# Reshaping a nanobody against an ABM domain-containing protein

The target is an ABM domain-containing protein from Pseudomonadota.

Target sequence: MRGLRPTPHIKEGDMSAVDLIVVLQASEGRSEQLRDTLEALREASLQEPGCLDYRIAQGHLSANHFFLLERWTDAEALFQHEHTPHFLEGVARVQACCKSIDIQPVTWLPE

Starting nanobody (VHH), numbered sequentially along the chain: QVQLVESGGGLVQAGGSLRLSCAASGYTDGIYSIGWFRQAPGKEREGVAAMWWDSGFTLYADSVKGRFTISRDKGKNTVYLQMDSLKPEDTATYYCAALYFDRGGTLLRQWGQGTQVTVSS

Predicted complex (target, then binder):
Amino acid sequence: MRGLRPTPHIKEGDMSAVDLIVVLQASEGRSEQLRDTLEALREASLQEPGCLDYRIAQGHLSANHFFLLERWTDAEALFQHEHTPHFLEGVARVQACCKSIDIQPVTWLPE
Amino acid sequence: QVQLVESGGGLVQAGGSLRLSCAASGYTDGIYSIGWFRQAPGKEREGVAAMWWDSGFTLYADSVKGRFTISRDKGKNTVYLQMDSLKPEDTATYYCAALYFDRGGTLLRQWGQGTQVTVSS
Repeated sequence: MRGLRPTPHIKEGDMSAVDLIVVLQASEGRSEQLRDTLEALREASLQEPGCLDYRIAQGHLSANHFFLLERWTDAEALFQHEHTPHFLEGVARVQACCKSIDIQPVTWLPE
Repeated sequence: QVQLVESGGGLVQAGGSLRLSCAASGYTDGIYSIGWFRQAPGKEREGVAAMWWDSGFTLYADSVKGRFTISRDKGKNTVYLQMDSLKPEDTATYYCAALYFDRGGTLLRQWGQGTQVTVSS
């Protein structure tokens, strides 16, 4: 008989953190503009005290697909982020470059 | 333009409950999120709760989790904040705030006028 349970003392690090995975599909011909906008958002967002992580990936199977991983210290950090000029300006530009945007609040499973 | 009107504030004893309402009117087709913020005298405004409009996903400040509940009536463009187990620390002016896309695709923030909540011991 095999047990598959993880160790009983596994601890989650930041239980109040807000984690997002954002899947973006650029409109035809807009991939470079989307990438540049996401890079500017990342640069500005990482200056916020509450931004723990902001990573951008481009898909191997389609260069129009982008993945954004965000981690915020708590809900207040995300509330403050949404007041910033870089959020307001950047999100409007992302909306204009994309044919789809899917924002997924997530919980990262323990290792 | 979106207009926001809060109501439901008042004076309540510690341990009591209040329900705030925020009615959105005007151009409401582009609503991205609606939330609640609060500001006590001498303190900075802080977020309390918010809802992403399309998904219905909700976020809460740690200080109010388990006590406050944000909800909506999408047909009336109205958001509610149910506040239970109120504490003197919850005393503040409560503001409704929206993020929305206008017809030109600009993302704008709009604030309500605020409603006072006072929690006495």

Every structure and effect here is a prediction, with no binding measurements behind it.

## CDR3 and CDR2 along the target's helices

The first step makes two substitutions in the nanobody's CDR3 loop, L107W/R109A, and is computed to be strongly unfavorable. In the starting design, L107 rests against the target's hydrophobic F87, L88 and V91, while R109 lies along target H83 and hydrogen bonds to the backbone of target E82.

The variant cannot be placed on the target with confidence, so it has no reliable contacts to compare. Tryptophan adds bulk and alanine removes a hydrogen-bonding side chain, and either could be responsible. The starting design remains the baseline, the best design so far, on which the next step builds.

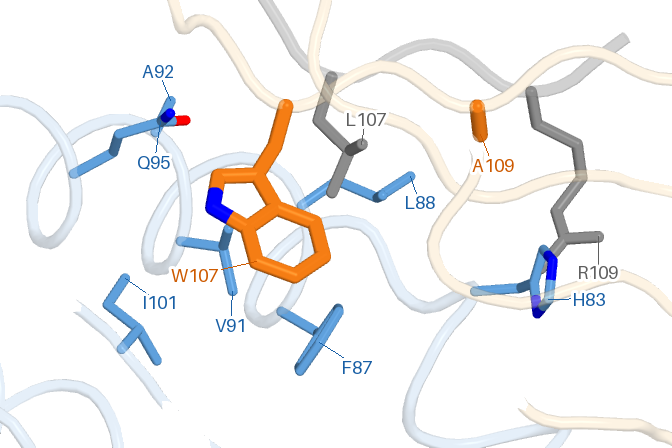
L107W/R109A near target H83, F87, L88 and V91, with old side chains in gray, new ones in orange and target residues in blue. Dashes in these pictures mark polar contacts in a single prediction; only those that persist from model to model count as bonds in the text.

W52Y, in CDR2, is computed to be favorable. The original tryptophan lies against L20, I103 and P105 on the target's strands. Tyrosine instead meets E82 on a target helix, touching it and forming a hydrogen bond. Its hydroxyl is a natural partner for glutamate, but the smaller ring may also simply fit better, and this step cannot separate the two ideas. W52Y joins the baseline.

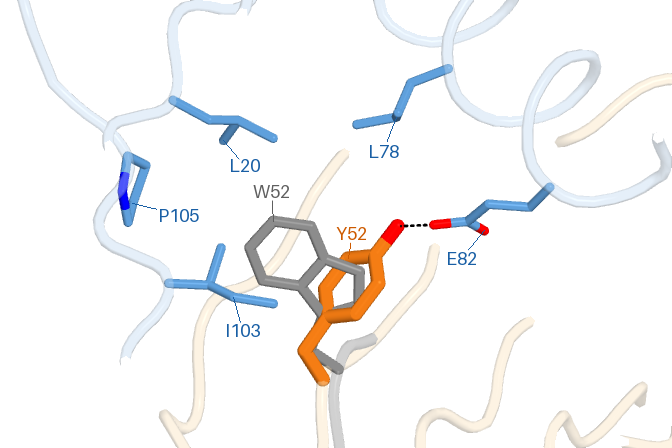
W52Y with target L20, L78, E82, I103 and P105.

Pairing a CDR2 substitution with one in CDR3, L59Y/L107T is computed to be highly unfavorable. Tyrosine at 59 keeps leucine's contacts with target A75, L78 and F79, loses V18 and adds a hydrogen bond to E82. Threonine at 107 still touches target L88 and V91 and bonds to the L88 backbone, but no longer reaches F87.

Elsewhere, binder Y52 gains target I103 and binder F101 gains target V91, while binder L99 leaves target E82. The new hydrogen bonds may be poor compensation for lost hydrophobic contact, though neither substitution can be blamed alone. Both are dropped.

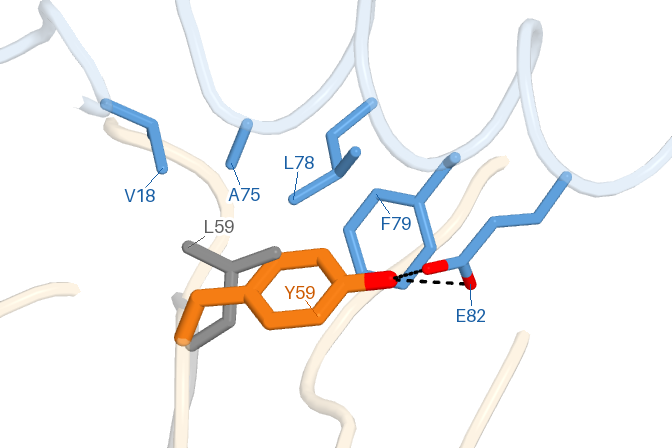
L59Y among target V18, A75, L78, F79 and E82.

The CDR3 pair F101L/L107Y is also computed to be strongly unfavorable. Binder F101 normally covers target A92 and Q95, which leucine only grazes. Tyrosine at 107 extends to those residues and hydrogen bonds to Q95, keeping target L88 and V91 but giving up F87. Binder Y32 picks up target I103, and binder L99 again loses target E82. The cost could come from the missing ring at 101, the altered fit at 107 or both, and the baseline stays as it is.

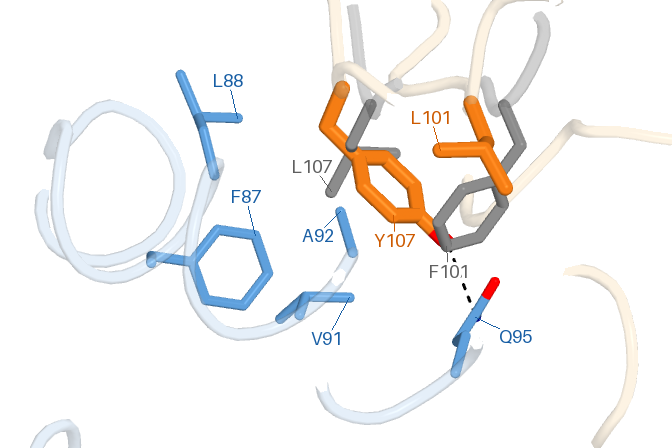
F101L/L107Y beside target F87, L88, V91, A92 and Q95.

On its own, R109L in CDR3 is computed to be unfavorable by a wide margin. In the current baseline, the arginine both touches target H83 and hydrogen bonds to it. Leucine preserves the touch, but its side chain cannot form the bond. This suggests that arginine's polar tip matters, through hydrogen bonding or perhaps through its positive charge near the target's acidic E82. R109 is retained.

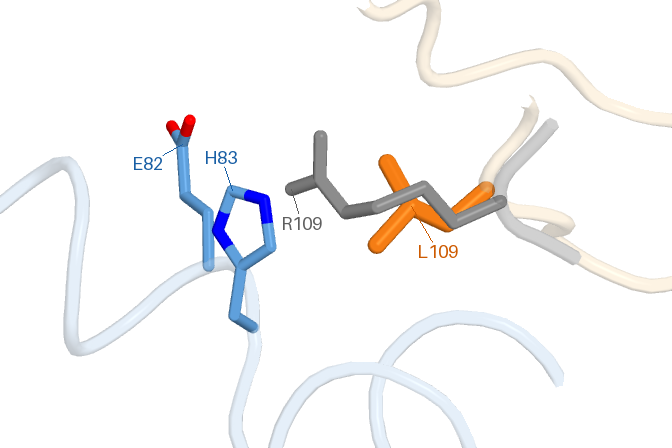
R109L next to target E82 and H83.

Shortening a CDR3 side chain with L107V is computed to be unfavorable. Valine keeps target V91 and gains A92, but lets go of F87 and L88. Around it, binder Y32 gains target I103 and binder F101 gains target V91, while binder L99 parts from target E82. Valine is still hydrophobic, so the likely shortfall is reach: leucine's extra carbon seems to let it span this patch of helix. The baseline keeps leucine.

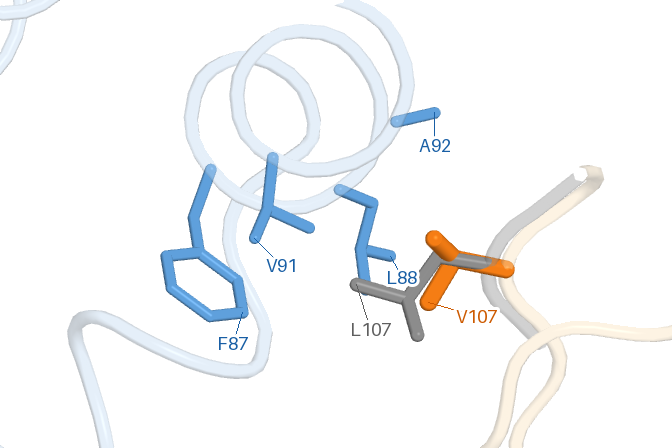
L107V with target F87, L88, V91 and A92.

## Around target E82 and the neighboring hydrophobic patch

Y52K/R109K puts lysine into both CDR2 and CDR3 and is computed to be strongly unfavorable. Binder K52 forms a salt bridge with target E82, and binder K109 stays against target H83, now hydrogen bonding to its backbone. These contacts look reasonable and do not explain the result. Losing the aromatic ring or arginine's broad, flat tip could matter, but the pair does not say which. Neither lysine is kept.

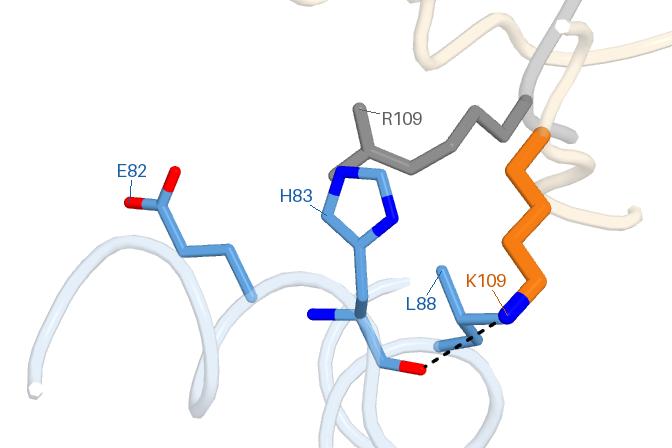
R109K near target E82, H83 and L88.

Y52V, which puts a small branched side chain in CDR2, is computed to be very unfavorable. The baseline tyrosine leans on target E82 and hydrogen bonds to it, whereas the valine variant has no dependable predicted binding arrangement. Valine is plausibly too short to fill the space the ring occupies, and tyrosine stays.

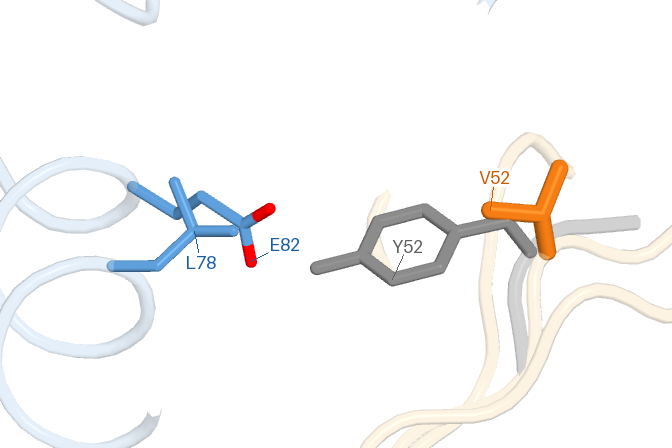
Y52V overlaid on the baseline pose, with target L78 and E82.

At the same position, Y52R is computed to be strongly unfavorable too. Arginine trades tyrosine's interactions with target E82 for a salt bridge, and the surrounding contacts shift. Binder Y32 gains target V91, binder F57 gains target I103, and binder D62 moves away from the like-charged target D74. However, binder L99 loses target E82 and binder L107 loses target F87.

A salt bridge at an interface has to repay the cost of stripping water from both charges. Here it may fail to do so, and it appears to disturb CDR3 as well. The substitution is set aside.

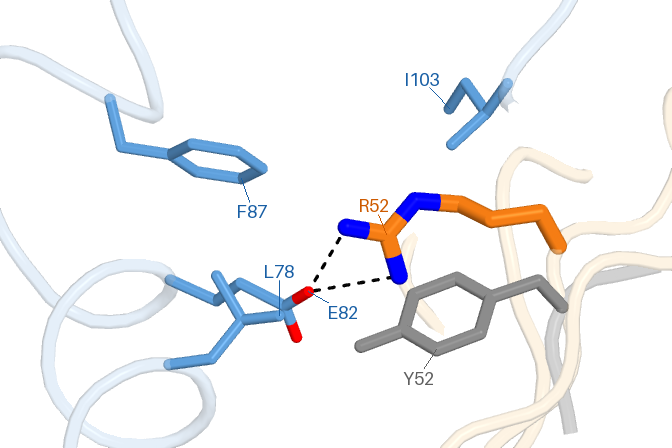
Y52R with target L78, E82, F87 and I103.

Back in CDR3, the effect of L107R is computed to be large and unfavorable. Leucine sits against target F87, L88 and V91, but with arginine the nanobody's placement becomes uncertain. A long, charged side chain is probably a poor match for such a nonpolar surface, so L107 carries on.

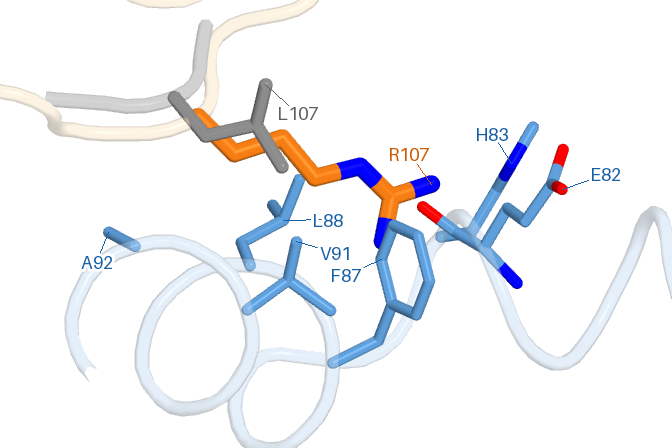
L107R superimposed on the baseline pose, with target E82, H83, F87, L88, V91 and A92.

The CDR2 combination A50L/Y52R is computed to be highly unfavorable. Leucine at 50 touches target F79, as alanine does, and arginine at 52 again pairs with target E82. Binder Y32 gains target V91, while binder L107 slips off target F87. Because Y52R fares badly alone, it could account for this outcome, and little can be concluded about A50L. The baseline takes neither.

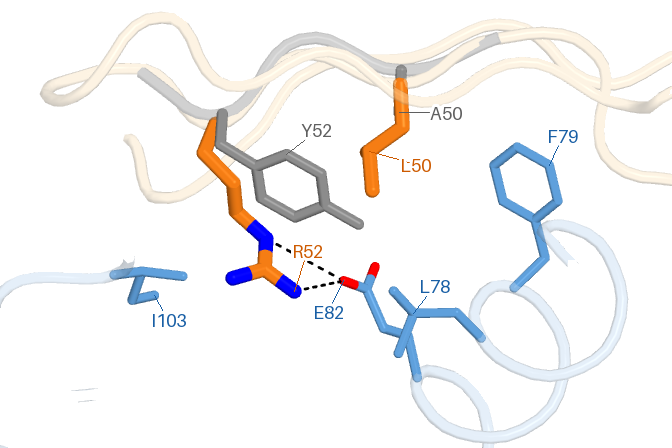
A50L/Y52R alongside target L78, F79, E82 and I103.

L107W, now with R109 left in place, is computed to be strongly unfavorable. Leucine's fit against target F87, L88 and V91 gives way to a complex too uncertain to interpret. Tryptophan is therefore enough to do the damage alone in this baseline. Together with valine, it suggests that the site selects for size and shape as well as hydrophobicity. Leucine stays.

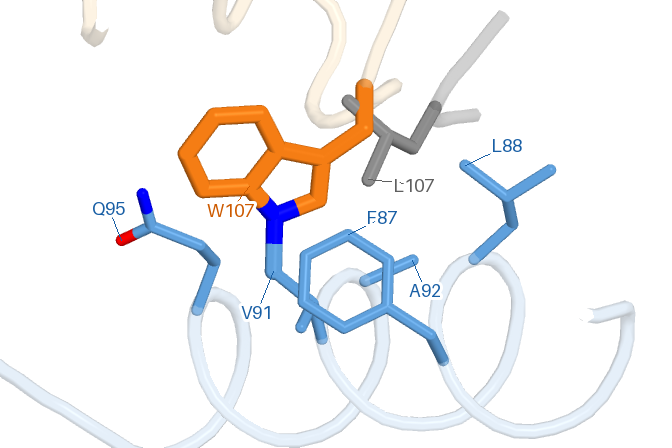
L107W near target F87, L88, V91, A92 and Q95.

Earlier in the CDR3 loop, L99S is computed to be sharply unfavorable. L99 lies against target E82 in the baseline, and the serine variant yields no trustworthy placement. Leucine may cover the nonpolar stem of the glutamate or help hold CDR3 in shape, and a small polar residue would do either job poorly. L99 is kept.

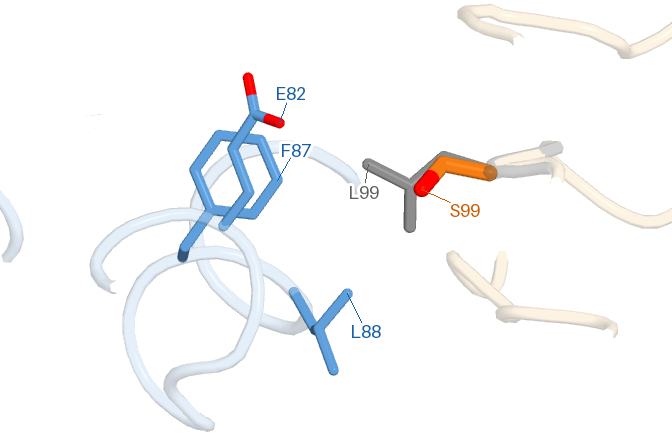
L99S overlaid on the baseline pose, with target E82, F87 and L88.

## CDR2 between the target's strands and F79

F57G/T106S trims a side chain in each of CDR2 and CDR3 and is computed to be favorable. Binder F57 contacts target L20 and P105, whereas glycine only brushes P105. Binder T106 has no consistent partner on the target, and serine just skims target A92.

The more telling change may be at binder Y52, which stops leaning on target E82, keeps its hydrogen bond to it and settles against target I103 and P105. Binder Y32 also gains target I103, while binder L59 loses target V18 and A75. Removing the phenyl ring may let CDR2 sit differently against the strands, but neither substitution is tested alone, so the credit belongs to the pair. Both enter the baseline alongside W52Y.

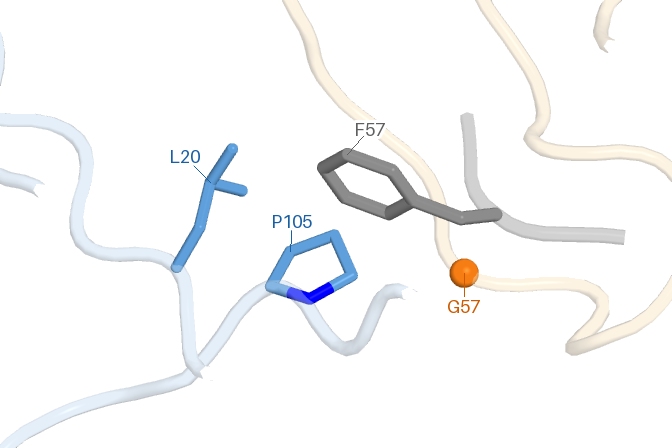
F57G with target L20 and P105.

Against this new baseline, A50M in CDR2 is computed to be neutral. Methionine touches target F79, just as alanine does. Binder L59 regains target V18 but loses F79, and binder L99 loses target E82. The longer side chain seems to redistribute contacts without a net benefit, so alanine remains.

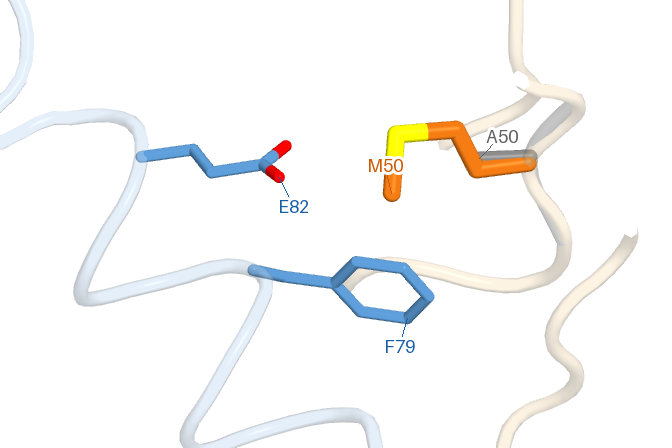
A50M beside target F79 and E82.

Removing the tyrosine hydroxyl with Y52F is computed to make essentially no difference. Phenylalanine gives up the hydrogen bond to target E82, keeps I103 and P105, and adds L20. The bond therefore looks dispensable in this setting, or is offset by the extra hydrophobic contact. Across the variants at 52, a single six-membered aromatic ring is the feature that best tracks a good outcome. The baseline keeps tyrosine.

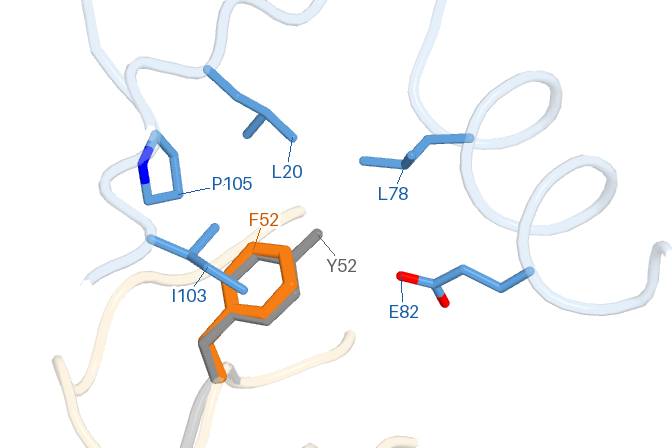
Y52F among target L20, L78, E82, I103 and P105.

## The whole interface

The best design overall is W52Y/F57G/T106S, which is computed to be far more favorable than the starting nanobody and has a confidently predicted interface.

Final sequence: QVQLVESGGGLVQAGGSLRLSCAASGYTDGIYSIGWFRQAPGKEREGVAAMYWDSGGTLYADSVKGRFTISRDKGKNTVYLQMDSLKPEDTATYYCAALYFDRGGSLLRQWGQGTQVTVSS

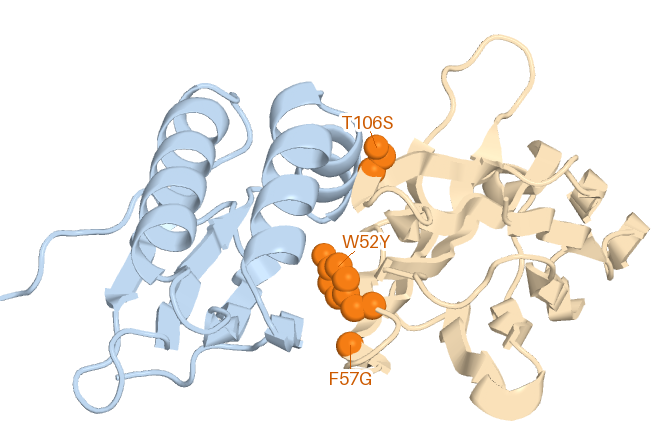
The final complex, with the target in pale blue, the nanobody in pale orange and the changes W52Y/F57G/T106S marked by orange spheres.

The predictions favor a binder that covers the target's F87, L88 and V91 with a well-fitted hydrophobic side chain. Leucine does this best among the residues tried at binder position 107: valine is worse, and tryptophan and arginine are much worse. They also favor keeping binder L99 against target E82 and F87, and binder R109, which in the final model hydrogen bonds to target H83 and the E82 backbone. The binder's aromatic Y32 and F101 add contact around target V91, though neither is tested alone.

In CDR2, the predictions favor tyrosine or phenylalanine at 52, facing target I103 and P105, with glycine at 57 accompanied by serine at 106 in CDR3. In that arrangement, binder S55 hydrogen bonds to the backbone of target I103, and binder L59 lies against target L78, F79 and P105. Alanine is enough at binder position 50.

The changes to avoid are shrinking 52 to valine or 99 to serine, making 109 nonpolar, and placing a positive charge at 52 to pair with target E82. On this surface, a new salt bridge or hydrogen bond is no guarantee of better predicted binding, especially when binder position 107 loses its contact with target F87.